# Nanobody mutations against a HicB-like antitoxin

The target was the HicB-like antitoxin of toxin-antitoxin system domain-containing protein.

Target sequence: MKDHYTVEVFWSDEDKGFIAFVHELEGCSAWGETREAALREVETAIGLWLEAAKEMGRQIPLPNPPALSFH

Starting nanobody, numbered sequentially rather than by an antibody scheme: QVQLVESGGGLVQAGDSLRLSCAASGRTSSRAPSGWFRQALGKEREFVAVISGSGGSTYYTDSVKGRFTISRDNAKNTVYLQMNSLKPEDTAVYYCARSQIMIDIGGELEQLYSYWGQGTQVTVSS

In silico complex, binder last:
Amino acid sequence: MKDHYTVEVFWSDEDKGFIAFVHELEGCSAWGETREAALREVETAIGLWLEAAKEMGRQIPLPNPPALSFH
Amino acid sequence: QVQLVESGGGLVQAGDSLRLSCAASGRTSSRAPSGWFRQALGKEREFVAVISGSGGSTYYTDSVKGRFTISRDNAKNTVYLQMNSLKPEDTAVYYCARSQIMIDIGGELEQLYSYWGQGTQVTVSS
Repeated sequence: MKDHYTVEVFWSDEDKGFIAFVHELEGCSAWGETREAALREVETAIGLWLEAAKEMGRQIPLPNPPALSFH
Repeated sequence: QVQLVESGGGLVQAGDSLRLSCAASGRTSSRAPSGWFRQALGKEREFVAVISGSGGSTYYTDSVKGRFTISRDNAKNTVYLQMNSLKPEDTAVYYCARSQIMIDIGGELEQLYSYWGQGTQVTVSS
């Protein structure tokens, strides 16, 4: 399933690597040595999160992209 | 890329102890799940234990709780399974597994793990 969820990638000093965090999906993130690796792992994480939500009967969040601020 | 190598298996008597080791080569997150699974002859592979999080939270399948202890040494990039009071029903090939996924589903799901060792045989005779 290809959903347009927002993924944030940042360096973590604690983990000594990059964290890819999925904004709309609570508790969905992944680690990678590079930004690309973290993004690759988080795609798998999204799939697992969505399957677990379906099995539990939880509502699947819709994509909610961040609002751009214009001045 | 991560490679996992298990060691420490063998043939022992009921009541004995064994310590399994799982050394990882390559970079991993110390907070992502590290787990042990086992597969007895003719059976499906089953969850044994997982350690995850910065504090090293642990979870065990009921049949080994109180007898097995999972631990890790982040400096050596190694995860251990201390198996005490072994029983013939613990006989299996033991696999270590690593994930880079930090999701709030339980660590007992095989699909969570991207990296697997080749397994080490543990045989417990009565």

All structures and binding outcomes below came from prediction, not measurement.

## 1. R31Y/Y115E

The first candidate, R31Y/Y115E, ranked lower than the starting nanobody, which remained the baseline. Arg31 in CDR1 had formed a salt bridge with target Asp15, while Tyr115 in CDR3 had no consistent partner. The candidate could not be placed reliably on the target. Losing the charge pair may have contributed, but the two mutations were not tested separately.

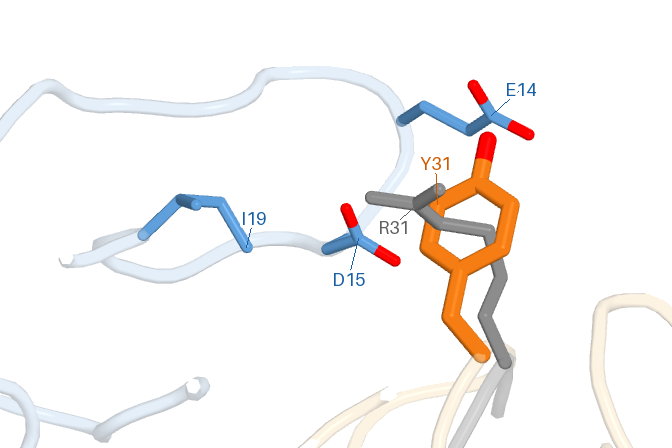
R31Y overlaid on the baseline pose, with the old side chain in gray, the new one in orange and target Glu14, Asp15 and Ile19 in blue. Only one of the repeated predictions is pictured each time, with dashes for its possible hydrogen bonds; the text counts only contacts that most of the models share.

## 2. R27S/S54G

R27S/S54G was computed to be unfavorable and was dropped. Arg27 in CDR1 had rested against target Trp31, paired with Glu33 and hydrogen-bonded to the Lys16 backbone, whereas the short serine made no lasting contact. In CDR2, glycine removed only a faint contact with target Glu14, so the arginine was probably the greater loss.

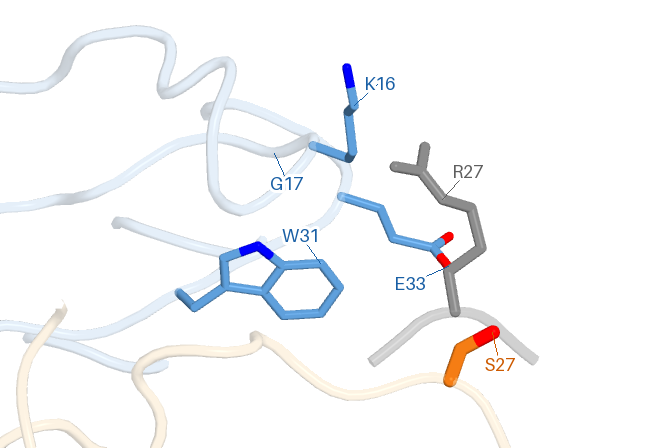
R27S beside target Lys16, Trp31 and Glu33.

## 3. S29Y

S29Y in CDR1 left the ranking essentially unchanged and was not adopted. The serine had hydrogen-bonded to target Asp15 and touched Trp31. Tyrosine spread across target Asp15, Ile19, Ala30 and Trp31 and hydrogen-bonded to the target's own Ser29, while binder Ser30 gained hydrogen bonds to target Glu14 and Asp15. However, binder Arg31 lost its salt bridge and binder Met102 lost part of its hold on the target strand, which may have cancelled the gains.

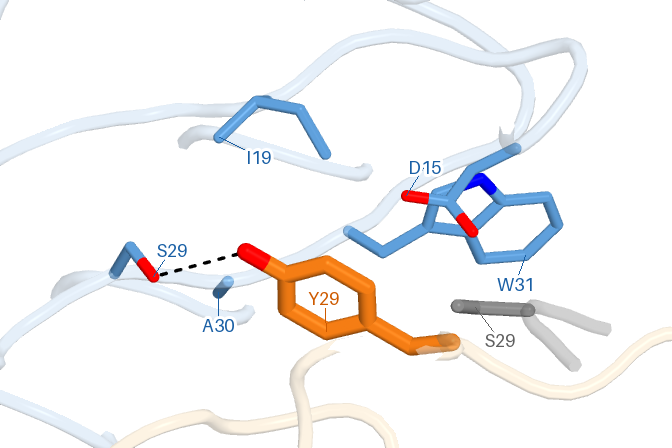
Binder S29Y among target Asp15, Ile19, Ser29, Ala30 and Trp31.

## 4. I101H/M102Q/Q111F

The CDR3 combination I101H/M102Q/Q111F ranked far higher and became the baseline. His101 kept the isoleucine's contacts with Thr44 and Ala45 on the target helix and added a hydrogen bond to Glu41. Gln102 gave up the methionine's packing against target Ile19, Ala30 and Trp31, but retained the backbone pairing with target Ser29 and hydrogen-bonded to it through its side chain.

Where Gln111 had only grazed target Leu48, Phe111 lay against Leu48, Glu51, Ala52 and Glu55. Elsewhere, binder Gln100 and Leu109 gained helix contacts, while binder Arg27 lost its salt bridge. Better polar pairing and fuller coverage of the helix plausibly both helped, though no single mutation could be credited from this candidate.

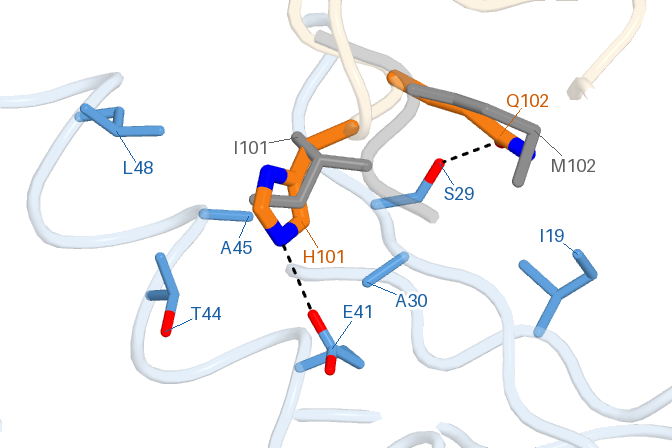
M102Q and I101H with target Ile19, Ser29, Ala30, Glu41, Thr44, Ala45 and Leu48.

## 5. H101Q

With H101Q the design ranked far lower, so His101 stayed. Glutamine still hydrogen-bonded to target Glu41 and touched Thr44 and Ala45, but no longer packed against Glu41. A hydrogen bond alone was apparently insufficient, and the flat, rigid imidazole may have filled this site better than a flexible amide side chain.

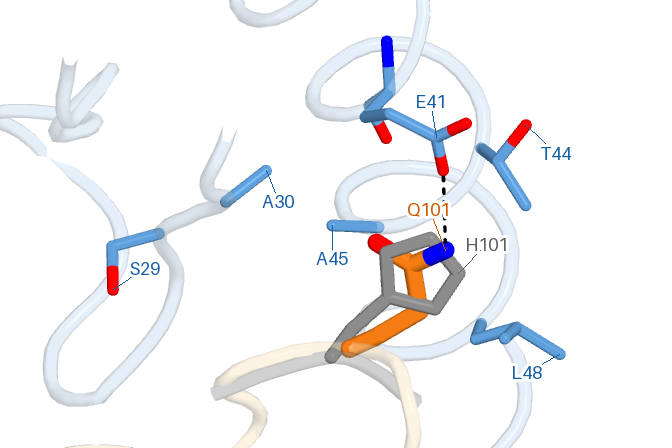
H101Q near target Glu41, Thr44 and Ala45.

## 6. I103H

I103H was computed to be strongly unfavorable and was discarded. Ile103 in CDR3 had sat on a hydrophobic patch formed by target Ala45, Leu48 and Trp49. With histidine, the nanobody adopted a different pose in which the new ring only brushed target Ala30. The patch probably accommodated a polar side chain poorly.

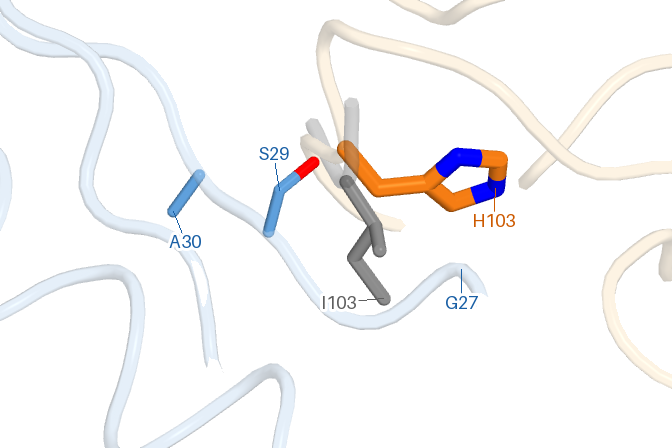
I103H with the baseline binder overlaid on the candidate's pose, near target Gly27, Ser29 and Ala30.

## 7. I103L

I103L ranked far below the baseline, which kept its isoleucine. Leucine reached the same target residues, Ala45, Leu48 and Trp49, and also touched Cys28, so the contacts did not explain the drop. Taken with the histidine result, this suggested that the site depended on isoleucine's particular branched shape as well as its hydrophobicity.

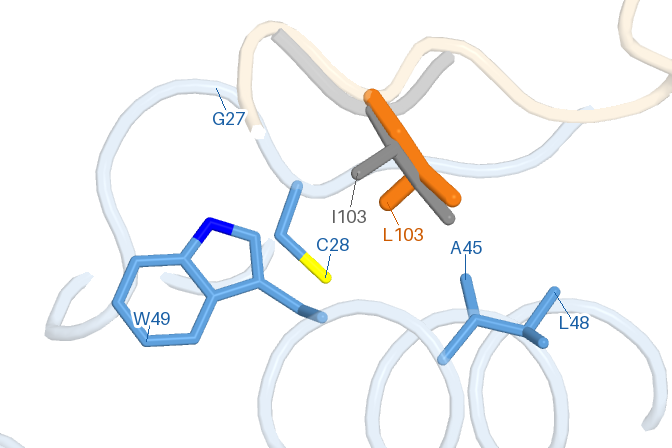
I103L with target Cys28, Ala45, Leu48 and Trp49.

## 8. L109P

The prediction for L109P was highly unfavorable, and Leu109 was retained in CDR3. Leucine had covered target Ala52 and Glu55, while proline touched Ala52 and Met56. Binder Asp104 lost its packing against target Gly27, although binder Arg27 and Ile105 gained polar contacts. Proline restricts the backbone and lacks an amide hydrogen, so it may have strained the loop.

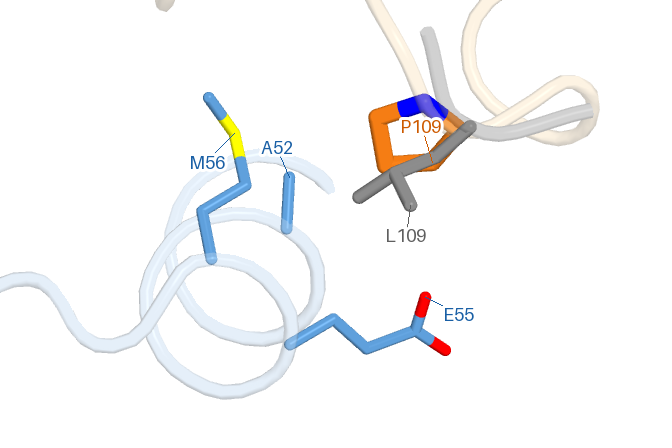
L109P facing target Ala52, Glu55 and Met56.

## 9. I105V

I105V ranked higher and was carried forward. This CDR3 valine preserved the isoleucine's contacts with target Trp49, Ala52 and Ala53 and added Arg58. In CDR1, Ser30 gained packing against target Glu14, while Arg31 lost its salt bridge. The smaller side chain, still hydrophobic and beta-branched, may have settled more easily near the end of the target helix.

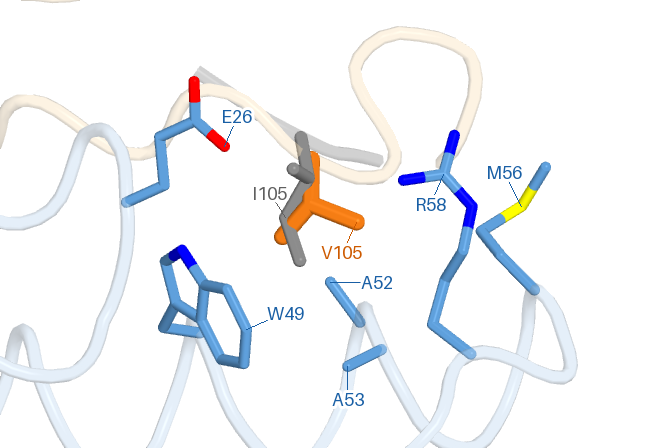
I105V among target Trp49, Ala52, Ala53 and Arg58.

## 10. Q100R/D104Y/L109I

Q100R/D104Y/L109I ranked much lower, and none of its mutations was kept. In the baseline CDR3, Gln100 had hydrogen-bonded to target Glu41, Asp104 had paired backbones with target Gly27, and Leu109 had covered target Ala52, Glu55 and Met56. No dependable pose emerged for the candidate, so the loss could not be traced to a particular mutation or contact.

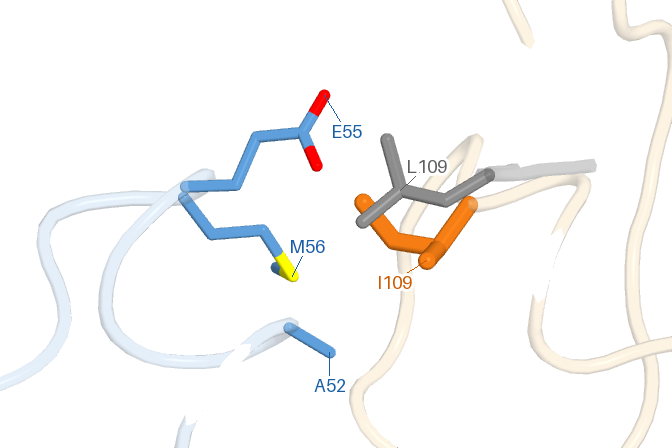
L109I beside target Ala52, Glu55 and Met56.

## 11. F111L

F111L was computed to be very unfavorable, leaving the baseline as it was. Phe111 had lain against target Leu48, Glu51 and Ala52, whereas leucine only skimmed Leu48 and Glu51. Binder Ser30 and Gln102 also lost contacts. As glutamine had likewise made little contact here, the aromatic ring's reach and broad face seemed to matter more than hydrophobicity alone.

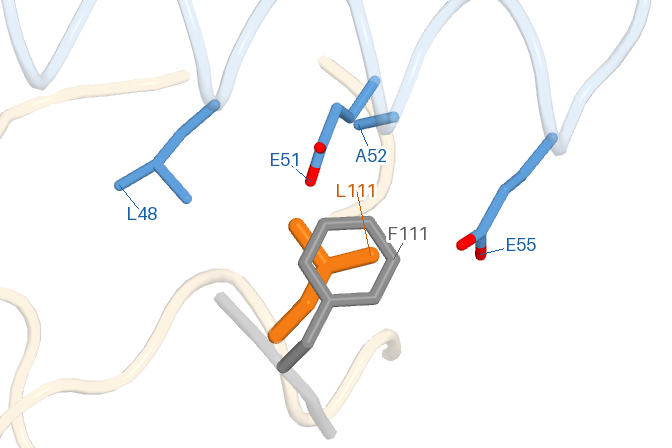
F111L alongside target Leu48, Glu51, Ala52 and Glu55.

## 12. Q100H/Q102H

The pair Q100H/Q102H ranked lower and was set aside. Both histidines preserved the glutamines' hydrogen bonds, His100 to target Glu41 and His102 to target Ser29, although His102 traded packing against target Gly27 for Ala30. In CDR1, Ser30 lost its hydrogen bonds to target Asp15 as Arg31 regained its salt bridge. These mixed changes offered no clear cause.

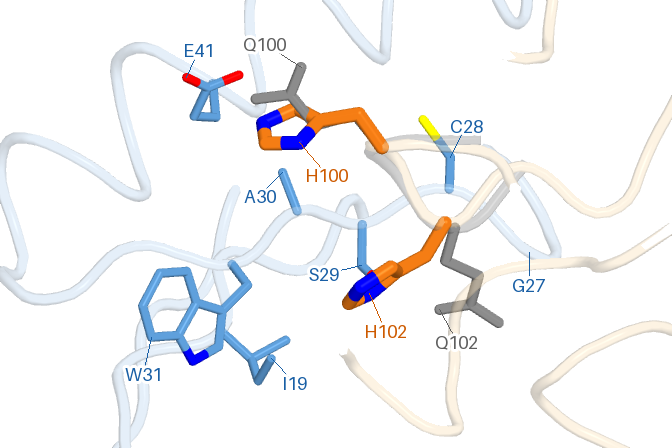
Q102H and Q100H with target Gly27, Ser29, Ala30, Trp31 and Glu41.

## 13. S29Y/Q100K

S29Y/Q100K was computed to be favorable and became the new baseline. Binder Ser29 had made only glancing contacts, but Tyr29 covered target Asp15, Ile19, Ser29, Ala30 and Trp31 and hydrogen-bonded to that serine. Lys100 replaced a neutral hydrogen bond to target Glu41 with a salt bridge, while binder Val105 lost contact with target Ala52.

S29Y alone had been neutral in candidate 3, when binder Met102 already occupied much of the same surface. The change to Gln102 may have freed that surface for the ring. Alternatively, the benefit may have come mostly from lysine, which was never tested alone.

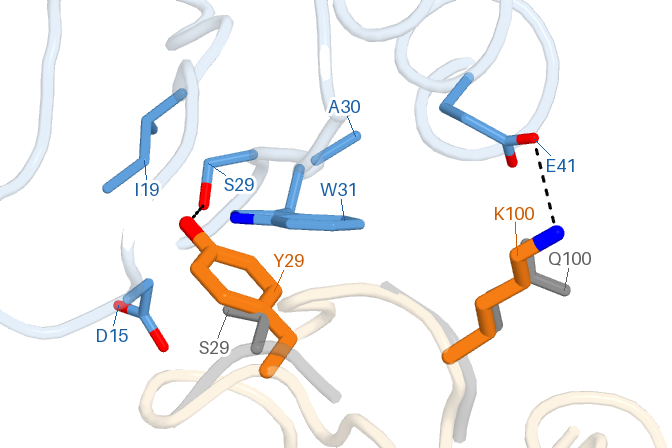
S29Y and Q100K with target Asp15, Ile19, Ser29, Ala30, Trp31 and Glu41.

## 14. R27K/D104Y

R27K/D104Y ranked below the baseline and was not retained. Lys27 kept the arginine's contact with target Trp31 and added a hydrogen bond to the Asp15 backbone. Tyr104 held target Gly27 just as aspartate had, and binder His101 gained contacts. Nothing in these interactions accounted for the lower ranking.

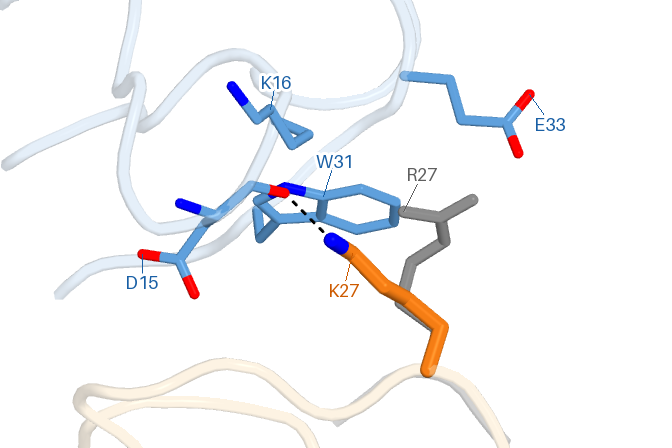
R27K near target Asp15, Lys16, Trp31 and Glu33.

## 15. L112P

L112P ranked far lower, so CDR3 kept Leu112. The leucine had spanned target Leu48 and Ala52, while proline reached only Leu48. Nearby, binder Phe111 lost target Leu48 and binder Glu108 lost target Met56. Despite gains at binder His101 and Val105, this pattern suggested that proline distorted the segment facing the helix.

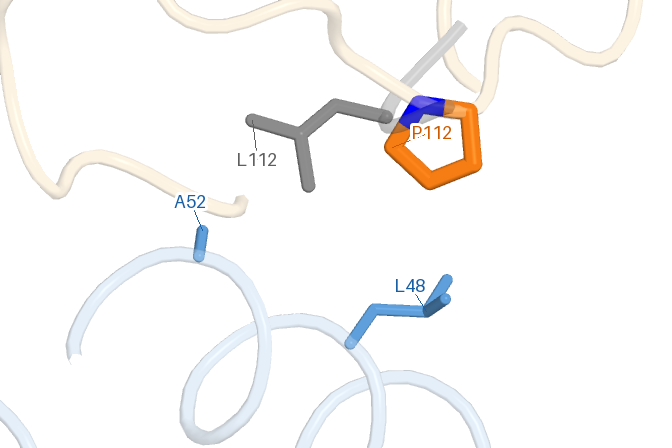
L112P opposite target Leu48 and Ala52.

## 16. Q102L

Q102L was computed to be strongly unfavorable and was rejected. Leucine maintained the packing against target Gly27 and Ser29 and the backbone pairing with Ser29, but could not supply glutamine's side-chain hydrogen bond. That bond probably mattered, since a nonpolar group can cover a serine hydroxyl without offering it a partner.

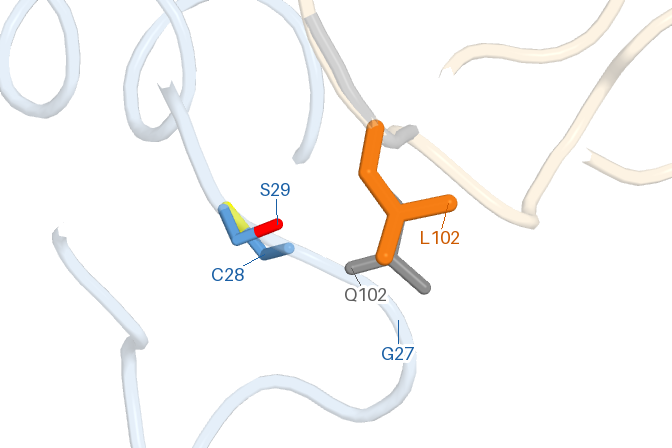
Q102L beside target Gly27, Cys28 and Ser29.

## The resulting design and the target's preferences

Candidate 13 was the best overall. It carried S29Y/Q100K/I101H/M102Q/I105V/Q111F, ranked far higher than the starting nanobody and had a confidently predicted interface.

Final sequence: QVQLVESGGGLVQAGDSLRLSCAASGRTYSRAPSGWFRQALGKEREFVAVISGSGGSTYYTDSVKGRFTISRDNAKNTVYLQMNSLKPEDTAVYYCARSKHQIDVGGELEFLYSYWGQGTQVTVSS

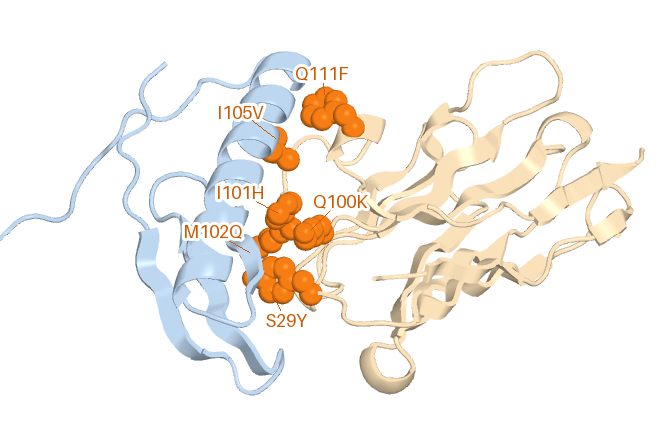
The whole final complex, with the target in pale blue, the binder in pale orange and side chains that differ from the start as orange spheres.

CDR3 carried most of the modelled interface. Along the target helix, the predictions favored Lys100 and His101 beside acidic target Glu41, followed by closely fitting hydrophobic side chains. These were Ile103 on target Leu48 and Trp49, the smaller Val105 by target Trp49 and Arg58, and Leu109, aromatic Phe111 and Leu112 around target Ala52.

At the target strand and nearby loops, the favored design paired binder Gln102 and Asp104 with the backbones of target Ser29 and Gly27, with a hydrogen-bonding side chain at position 102. CDR1 supported this with Arg27 and aromatic Tyr29 against target Trp31, and the small, polar Ser30 at target Asp15.

The predictions favored avoiding proline at binder positions 109 and 112, histidine or leucine at 103, leucine at 102 or 111, and glutamine at 101. Replacing binder Arg27, Arg31 or Asp104 was also unfavorable, though tested only alongside other mutations. Overall, they favored polar partners for target Ser29 and Glu41 and precisely shaped hydrophobic cover for the helix beyond.